Side-chain swaps in a minibinder against a DUF4377 protein

The target is a DUF4377 domain-containing protein from Flavobacteriales.

Target sequence: MKPFGKIDKMKALLATSLLFISLVSLSQVTTEKVISIGPTLSFQNYEHFKRLTLNSPDCRVEFLSDFNFEWGYDTKVLVKETKLSETLSDGTEYEYELIKVVSKTKVADSTQFNLTIDPQRYYYELEGYEAHMNNTLKQLDDSTYFYFDEVEIEVPEQLRETVKSMAPGKTSSIGRFEFVNTKRIKLLRLIN

Starting binder sequence: MSEEKKEKAKIIFQVKDALVKLIKKLGKIPKKLSDHIEDFKELAIEEGLSEEQADKVIEELKEELGEELIVNEVFDYLIKLLKE

Predicted complex (target, then binder):
Amino acid sequence: MKPFGKIDKMKALLATSLLFISLVSLSQVTTEKVISIGPTLSFQNYEHFKRLTLNSPDCRVEFLSDFNFEWGYDTKVLVKETKLSETLSDGTEYEYELIKVVSKTKVADSTQFNLTIDPQRYYYELEGYEAHMNNTLKQLDDSTYFYFDEVEIEVPEQLRETVKSMAPGKTSSIGRFEFVNTKRIKLLRLIN
Amino acid sequence: MSEEKKEKAKIIFQVKDALVKLIKKLGKIPKKLSDHIEDFKELAIEEGLSEEQADKVIEELKEELGEELIVNEVFDYLIKLLKE
Repeated sequence: MKPFGKIDKMKALLATSLLFISLVSLSQVTTEKVISIGPTLSFQNYEHFKRLTLNSPDCRVEFLSDFNFEWGYDTKVLVKETKLSETLSDGTEYEYELIKVVSKTKVADSTQFNLTIDPQRYYYELEGYEAHMNNTLKQLDDSTYFYFDEVEIEVPEQLRETVKSMAPGKTSSIGRFEFVNTKRIKLLRLIN
Repeated sequence: MSEEKKEKAKIIFQVKDALVKLIKKLGKIPKKLSDHIEDFKELAIEEGLSEEQADKVIEELKEELGEELIVNEVFDYLIKLLKE
């Protein structure tokens, strides 16, 4: 007769452990849903830094791991939404995890949008550190800047001196833009 | 500003940049840096720290702020170091 009790205790321990894991998992509320990610990044002020973020008309999703954002595309994504057990310091109640890209739809090339142009990546707090804080606009050539390490901005001739003077400064402005490609946008004018 | 102070400031801003890149990678602002130490270290090296420098930064942060490394406290501490 085979020794039965040792195997049964192991199976019971494994079953109890799996049940405990399942009960812990059930304490989190998760759903899967399809959301839209807009065709532009948005400018956001966080407590300790400034950033360009995703936006969605469906929910607050400003960051999404493993998502390859492309300027000029409305992207539908399937995400796992997990309700947090407590609200984060910025008011966030949910986390989003990318499951897959469902579809991409290119918007019309003539589509215009607004985007804040702020030369400072961090809040101005420390005299003498301006070069480390005023670094969102990195000039690539006479007409082009790399903004927030995210997107190339093409600047028309009549605005080049104005943008060049903004880059080392502290003053932000709102730009009106159109799309050039998935990594480049064109500045049409500055809005006072 | 001394050369030593300039080099320290450069490292501090590289660390701040790594924290912001970590937030983008994670898809959230984490409460504890300690839960994501290996990702943070990799990003700090990408920003220009040597592996030795990244290890030293992590050790100093833990020594000053505790093992959990609460993200808001890390940012506040880095600002404090810049003011010294």

All structures here are computer models, and every effect on binding is predicted from them rather than measured.

Trial 1 makes the swap G27W in a binder loop, and predicted affinity is essentially unchanged. Glycine only grazes target F63, L64 and S65, whereas tryptophan lies against them. The extra contact brings no evident benefit, so the starting design remains the running best.

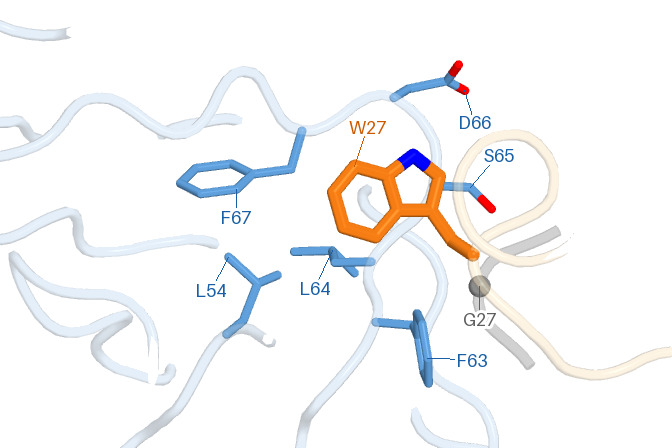
G27W beside target F63, L64 and S65, with the old side chain gray, the new one orange and target residues blue. The close-ups each come from a single predicted structure, whose polar contacts are dashed; the text counts only contacts that most of the models share.

Trial 2, V20I in the binder's first helix, is predicted to bind about as tightly as the running best. Isoleucine keeps valine's contact with target F49 and also reaches target Y122. There seems to be room for an extra methyl group but little reward for it, and valine stays.

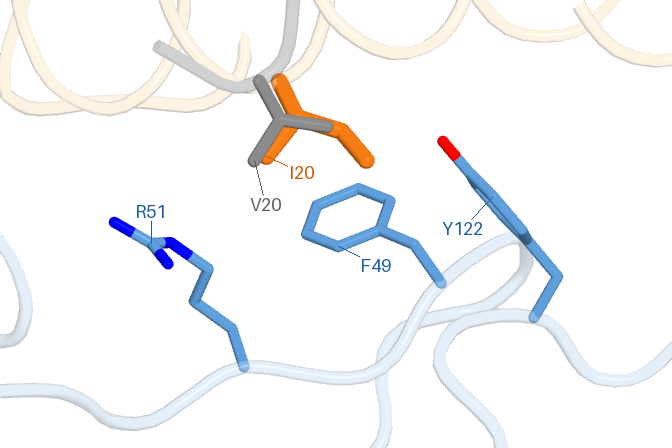
V20I near target F49, R51 and Y122.

Trial 3 pairs K24H in the first helix with F75T in the fourth, and predicted affinity decreases. K24 forms a salt bridge with target E150, despite the nearby positive charge of target R51, while F75 rests against target H48 and F49. The variant cannot be placed reliably and is dropped. Losing either the long cation or the aromatic ring could be responsible.

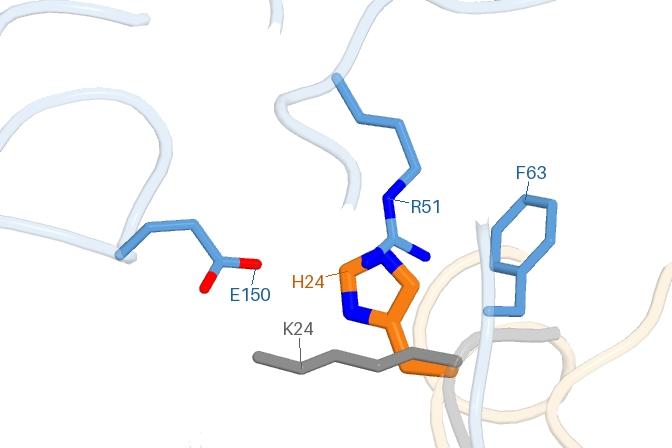
K24H near target R51, F63 and E150.

In trial 4, D17W in the first helix is predicted to impair binding. Aspartate hydrogen-bonds to target Y122, and the tryptophan variant has no dependable bound model. A bulky ring probably fits poorly where a small polar group served, and D17 is retained.

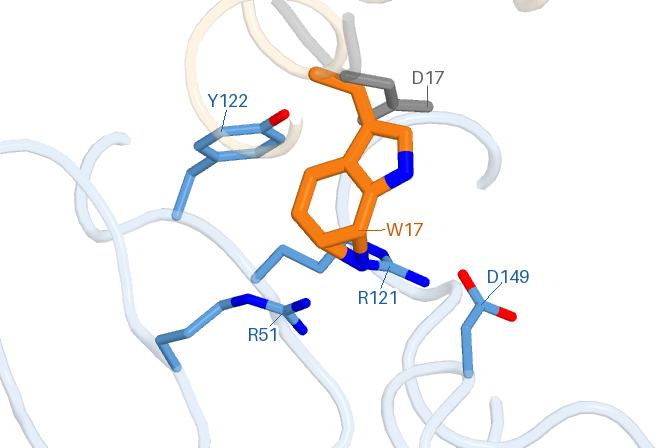
D17W among target R51, R121, Y122 and D149.

Trial 5 combines G27N and F75K, and predicted affinity decreases sharply. The new contacts are uncertain. Lysine would put a charge where phenylalanine met the rings of target H48 and F49, and asparagine might disturb the loop, although tryptophan was tolerated there. Neither swap is kept.

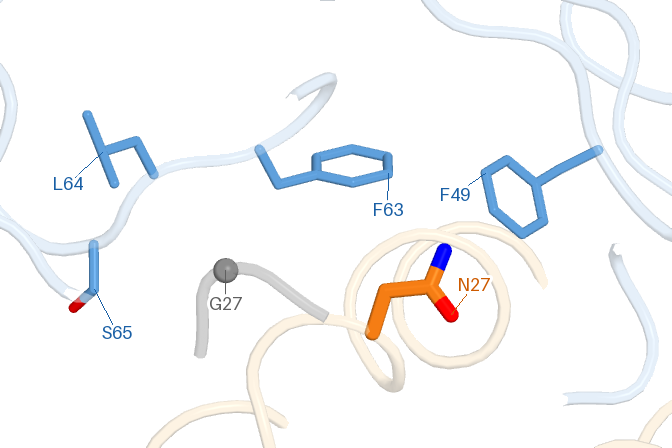
G27N, laid onto the earlier design's pose, near target F63, L64 and S65.

With F13I and K25E, both in the first helix, trial 6 is predicted to bind more weakly. F13 nestles among target Y122, Y129, H132 and M133, and K25 has a backbone hydrogen bond with target S65. The variant's placement is unresolved, so the cost may come from the lost ring, the reversed charge or both. The pair is discarded.

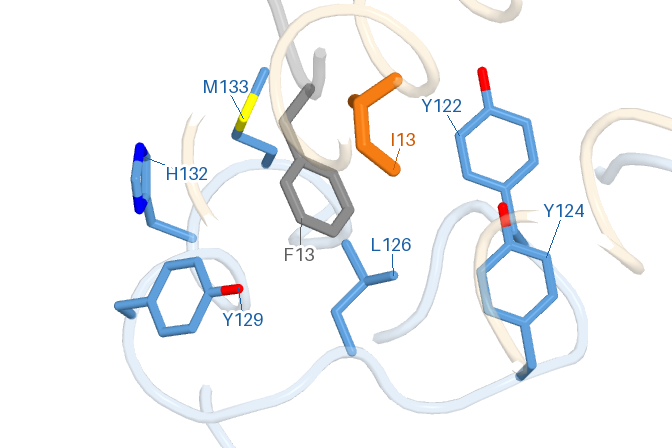
F13I among target Y122, Y129, H132 and M133.

Trial 7 introduces K16V in the first helix and leaves predicted affinity about level. Valine touches target Y122 as lysine does, suggesting that this contact needs no positive charge. The running best is unchanged.

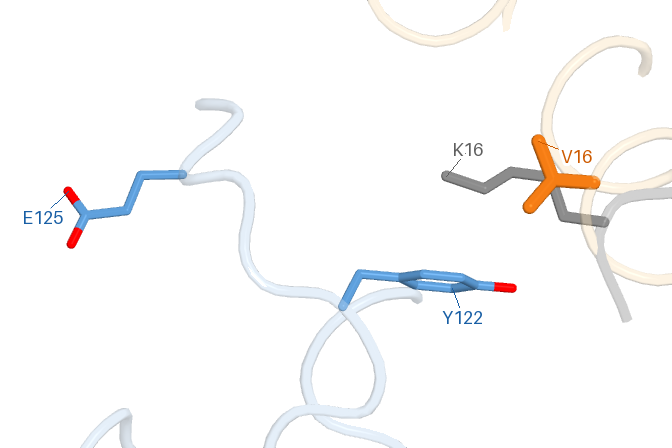
K16V near target Y122 and E125.

Trial 8 tries F13A alone, which is predicted to impair binding. No trustworthy complex emerges, but a methyl group could hardly fill the space phenylalanine occupies between target Y122, Y129, H132 and M133. This single swap suggests that the large side chain matters in its own right, and F13 stays.

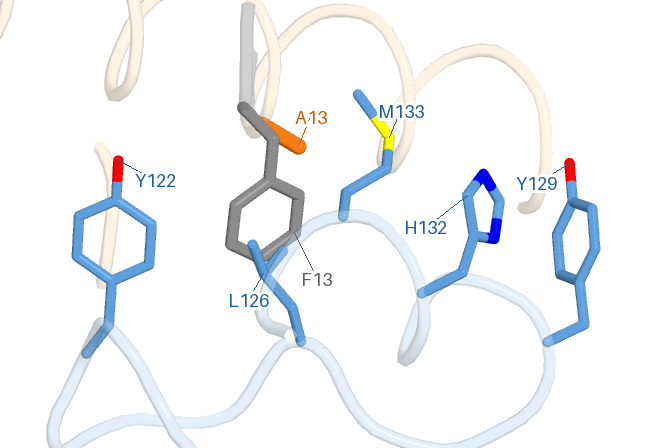
F13A among target Y122, Y129, H132 and M133.

Trial 9 joins I23M in the first helix to F75R, and predicted affinity decreases. I23 makes nonpolar contact with target F49 and F63, but where the replacements sit is unclear, and both are dropped. Every variant lacking F75 has lost ground, consistent with a need for its ring beside target H48 and F49, though each also carried a second swap.

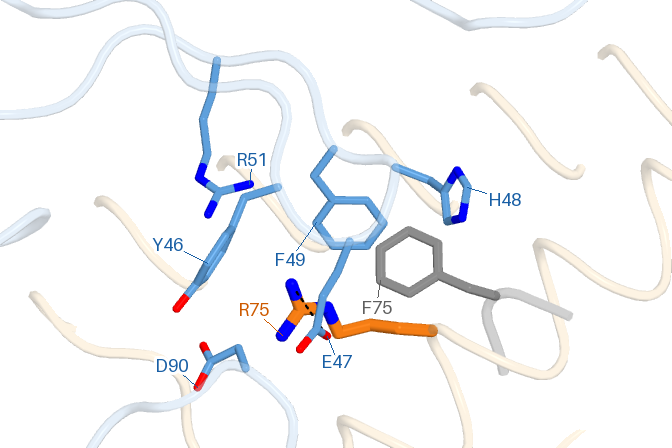
F75R near target E47, H48 and F49.

Trial 10, K16F, has no appreciable effect on predicted affinity and is not carried forward. Phenylalanine meets target Y122, just as lysine and valine do. With such different side chains performing alike, the position looks permissive.

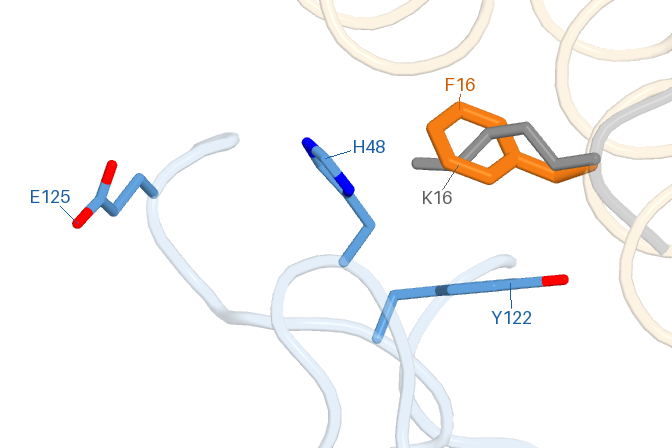
K16F near target H48, Y122 and E125.

In trial 11, A9L in the first helix is predicted to improve binding. Alanine touches target Y129, whereas leucine lies against target E130, which binder M1 now reaches too. Binder F13 trades target Y129 and H132 for L126 and N134, and binder L82 also leaves target Y129. The benefit may therefore come from a resettling of this patch around the larger side chain as much as from leucine's own contact. This design becomes the running best.

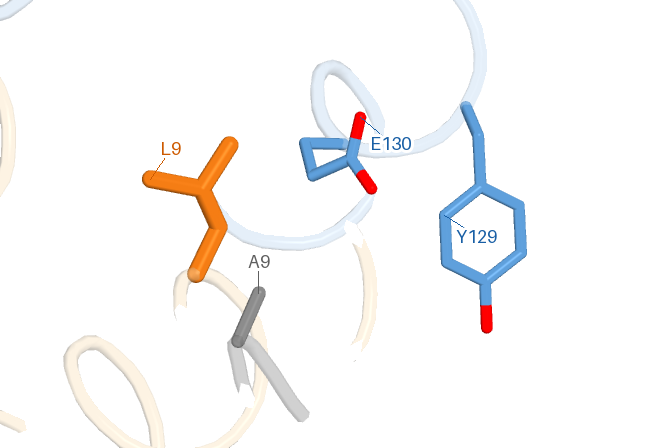
A9L beside target Y129 and E130.

Trial 12 applies L9K and K24N, and the variant is predicted to bind far more weakly. Its bound arrangement is uncertain. Short, neutral asparagine cannot reproduce the salt bridge from K24 to target E150, and lysine may be a poor substitute for leucine even beside the acidic target E130. The effects cannot be separated, and both swaps are rejected.

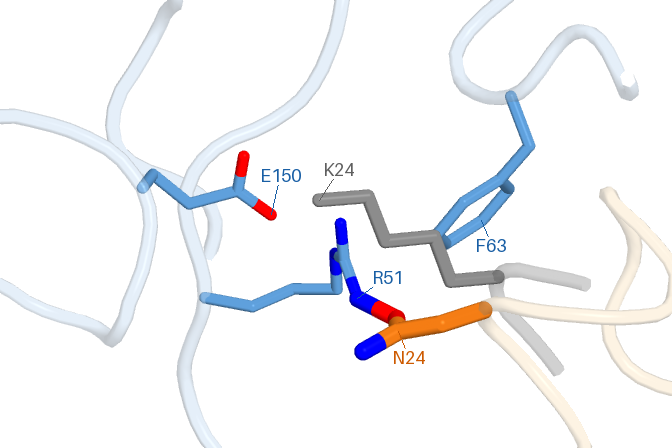
K24N near target R51, F63 and E150.

Trial 13 places K28Y in the loop after the first helix, and predicted affinity decreases. Tyrosine still touches target E95 and adds target L88, but lysine's salt bridge to E95 is gone. Elsewhere, binder F13 replaces M1 against target E130, and binder I29 reaches target F49. The charge pair appears to be worth more than the added surface, so K28 remains.

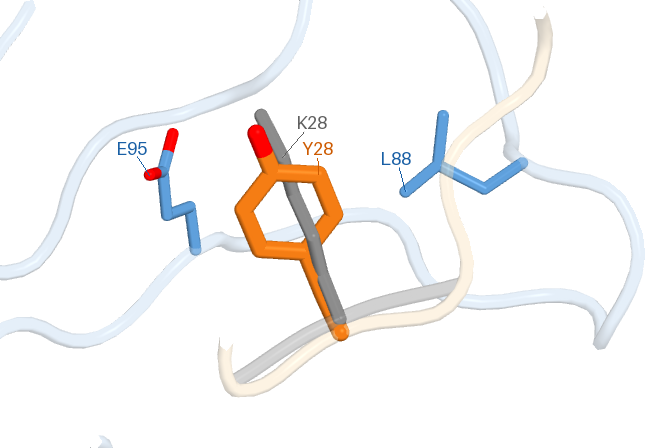
K28Y beside target L88 and E95.

Trial 14 combines D17R with K83R in the fourth helix and is predicted to impair binding greatly. In the running best, D17 makes side-chain and backbone hydrogen bonds with target Y122, and K83 leans on target Y124. The variant yields no reliable geometry and is set aside. K83R is chemically mild, so the charge reversal at position 17 is the likelier cause, especially as tryptophan also fared poorly there.

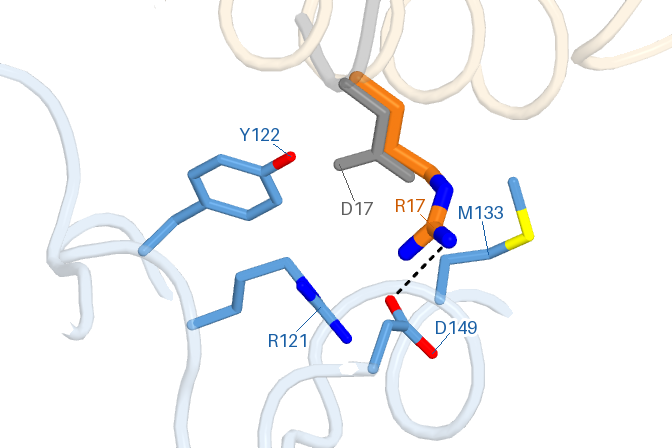
D17R among target R121, Y122, M133 and D149.

Trial 15 brings together I29Y in the loop and S34K in the second helix, and the design is predicted to bind much more tightly. Isoleucine only skims target Y46, L88 and D90. Tyrosine settles against target Y46, F49, S89 and D90, and its backbone hydrogen-bonds to that of S89. Binder P30 also gains a backbone hydrogen bond with target S89, and binder N72 meets target H48.

There are apparent costs: binder D76 approaches the like-charged target E47, and binder M1, K16 and V20 lose interactions with target E130, Y122 and R51, respectively. Position 34 makes no lasting target contact before or after, so the tyrosine plausibly drives the gain by seating the loop, although no variant isolates it. Both swaps enter the running best.

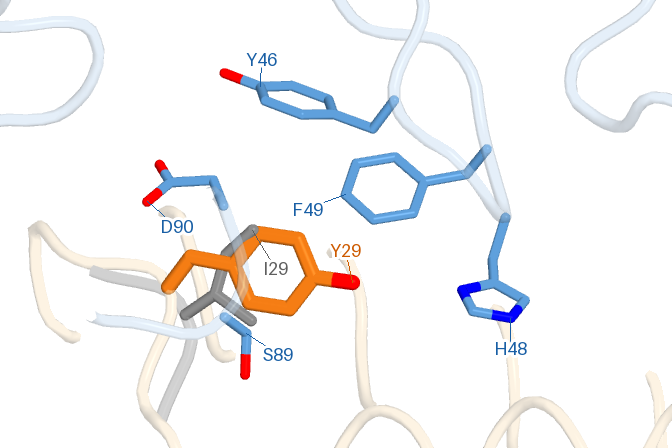
I29Y among target Y46, F49, S89 and D90.

Trial 16 makes I79E in the fourth helix, and predicted affinity increases. Isoleucine contacts target Y124, while glutamate lies against target H48 and hydrogen-bonds to it. Binder D76 gives up its own hydrogen bond to that histidine, and binder K16 regains a backbone hydrogen bond with target Y122. Glutamate may be the better-placed partner for the histidine, and the swap is kept.

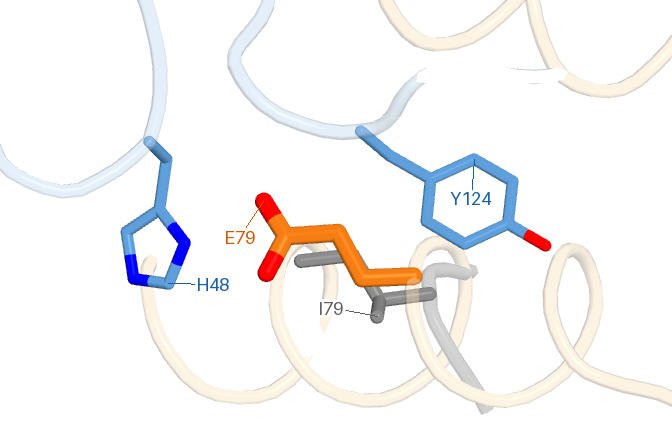
I79E near target H48 and Y124.

The overall best design carries A9L, I29Y, S34K and I79E. Its interface is modelled with confidence, and it is predicted to bind far more tightly than the start.

Final binder sequence: MSEEKKEKLKIIFQVKDALVKLIKKLGKYPKKLKDHIEDFKELAIEEGLSEEQADKVIEELKEELGEELIVNEVFDYLEKLLKE

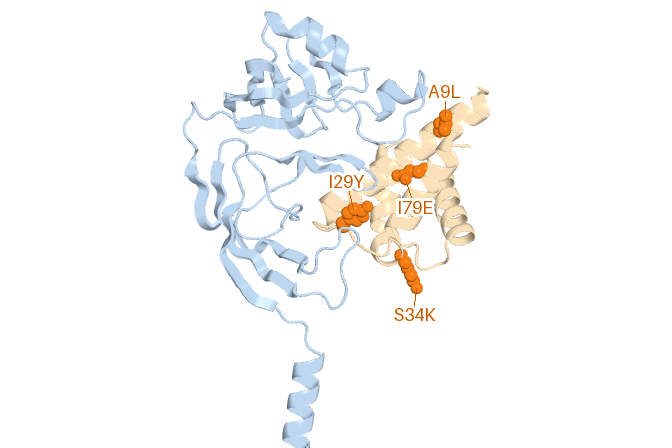
The final complex, with the target pale blue, the binder pale orange and the side chains from A9L, I29Y, S34K and I79E as orange spheres.

Against this target, the predictions favor a binder that covers exposed aromatic residues with nonpolar side chains: F13 against target Y122 and M133, V20 and I23 against target F49, and probably F75 against target H48 and F49. They also favor tyrosine at binder position 29, tested only alongside S34K, with the loop backbone bonded to target S89. Leucine is preferred to alanine at position 9, perhaps indirectly, since it has no steady target contact in the final model.

Around these residues, the favored polar partners are binder D17 for target Y122, E79 for target H48, K28 for target E95 and, on evidence from paired swaps, K24 for target E150. The predictions argue against shrinking F13, placing bulky residues at position 17, giving up either salt bridge or, less certainly, making position 75 polar. Extra nonpolar bulk at binder positions 16, 20 and 27 is tolerated but brings no predicted gain in affinity.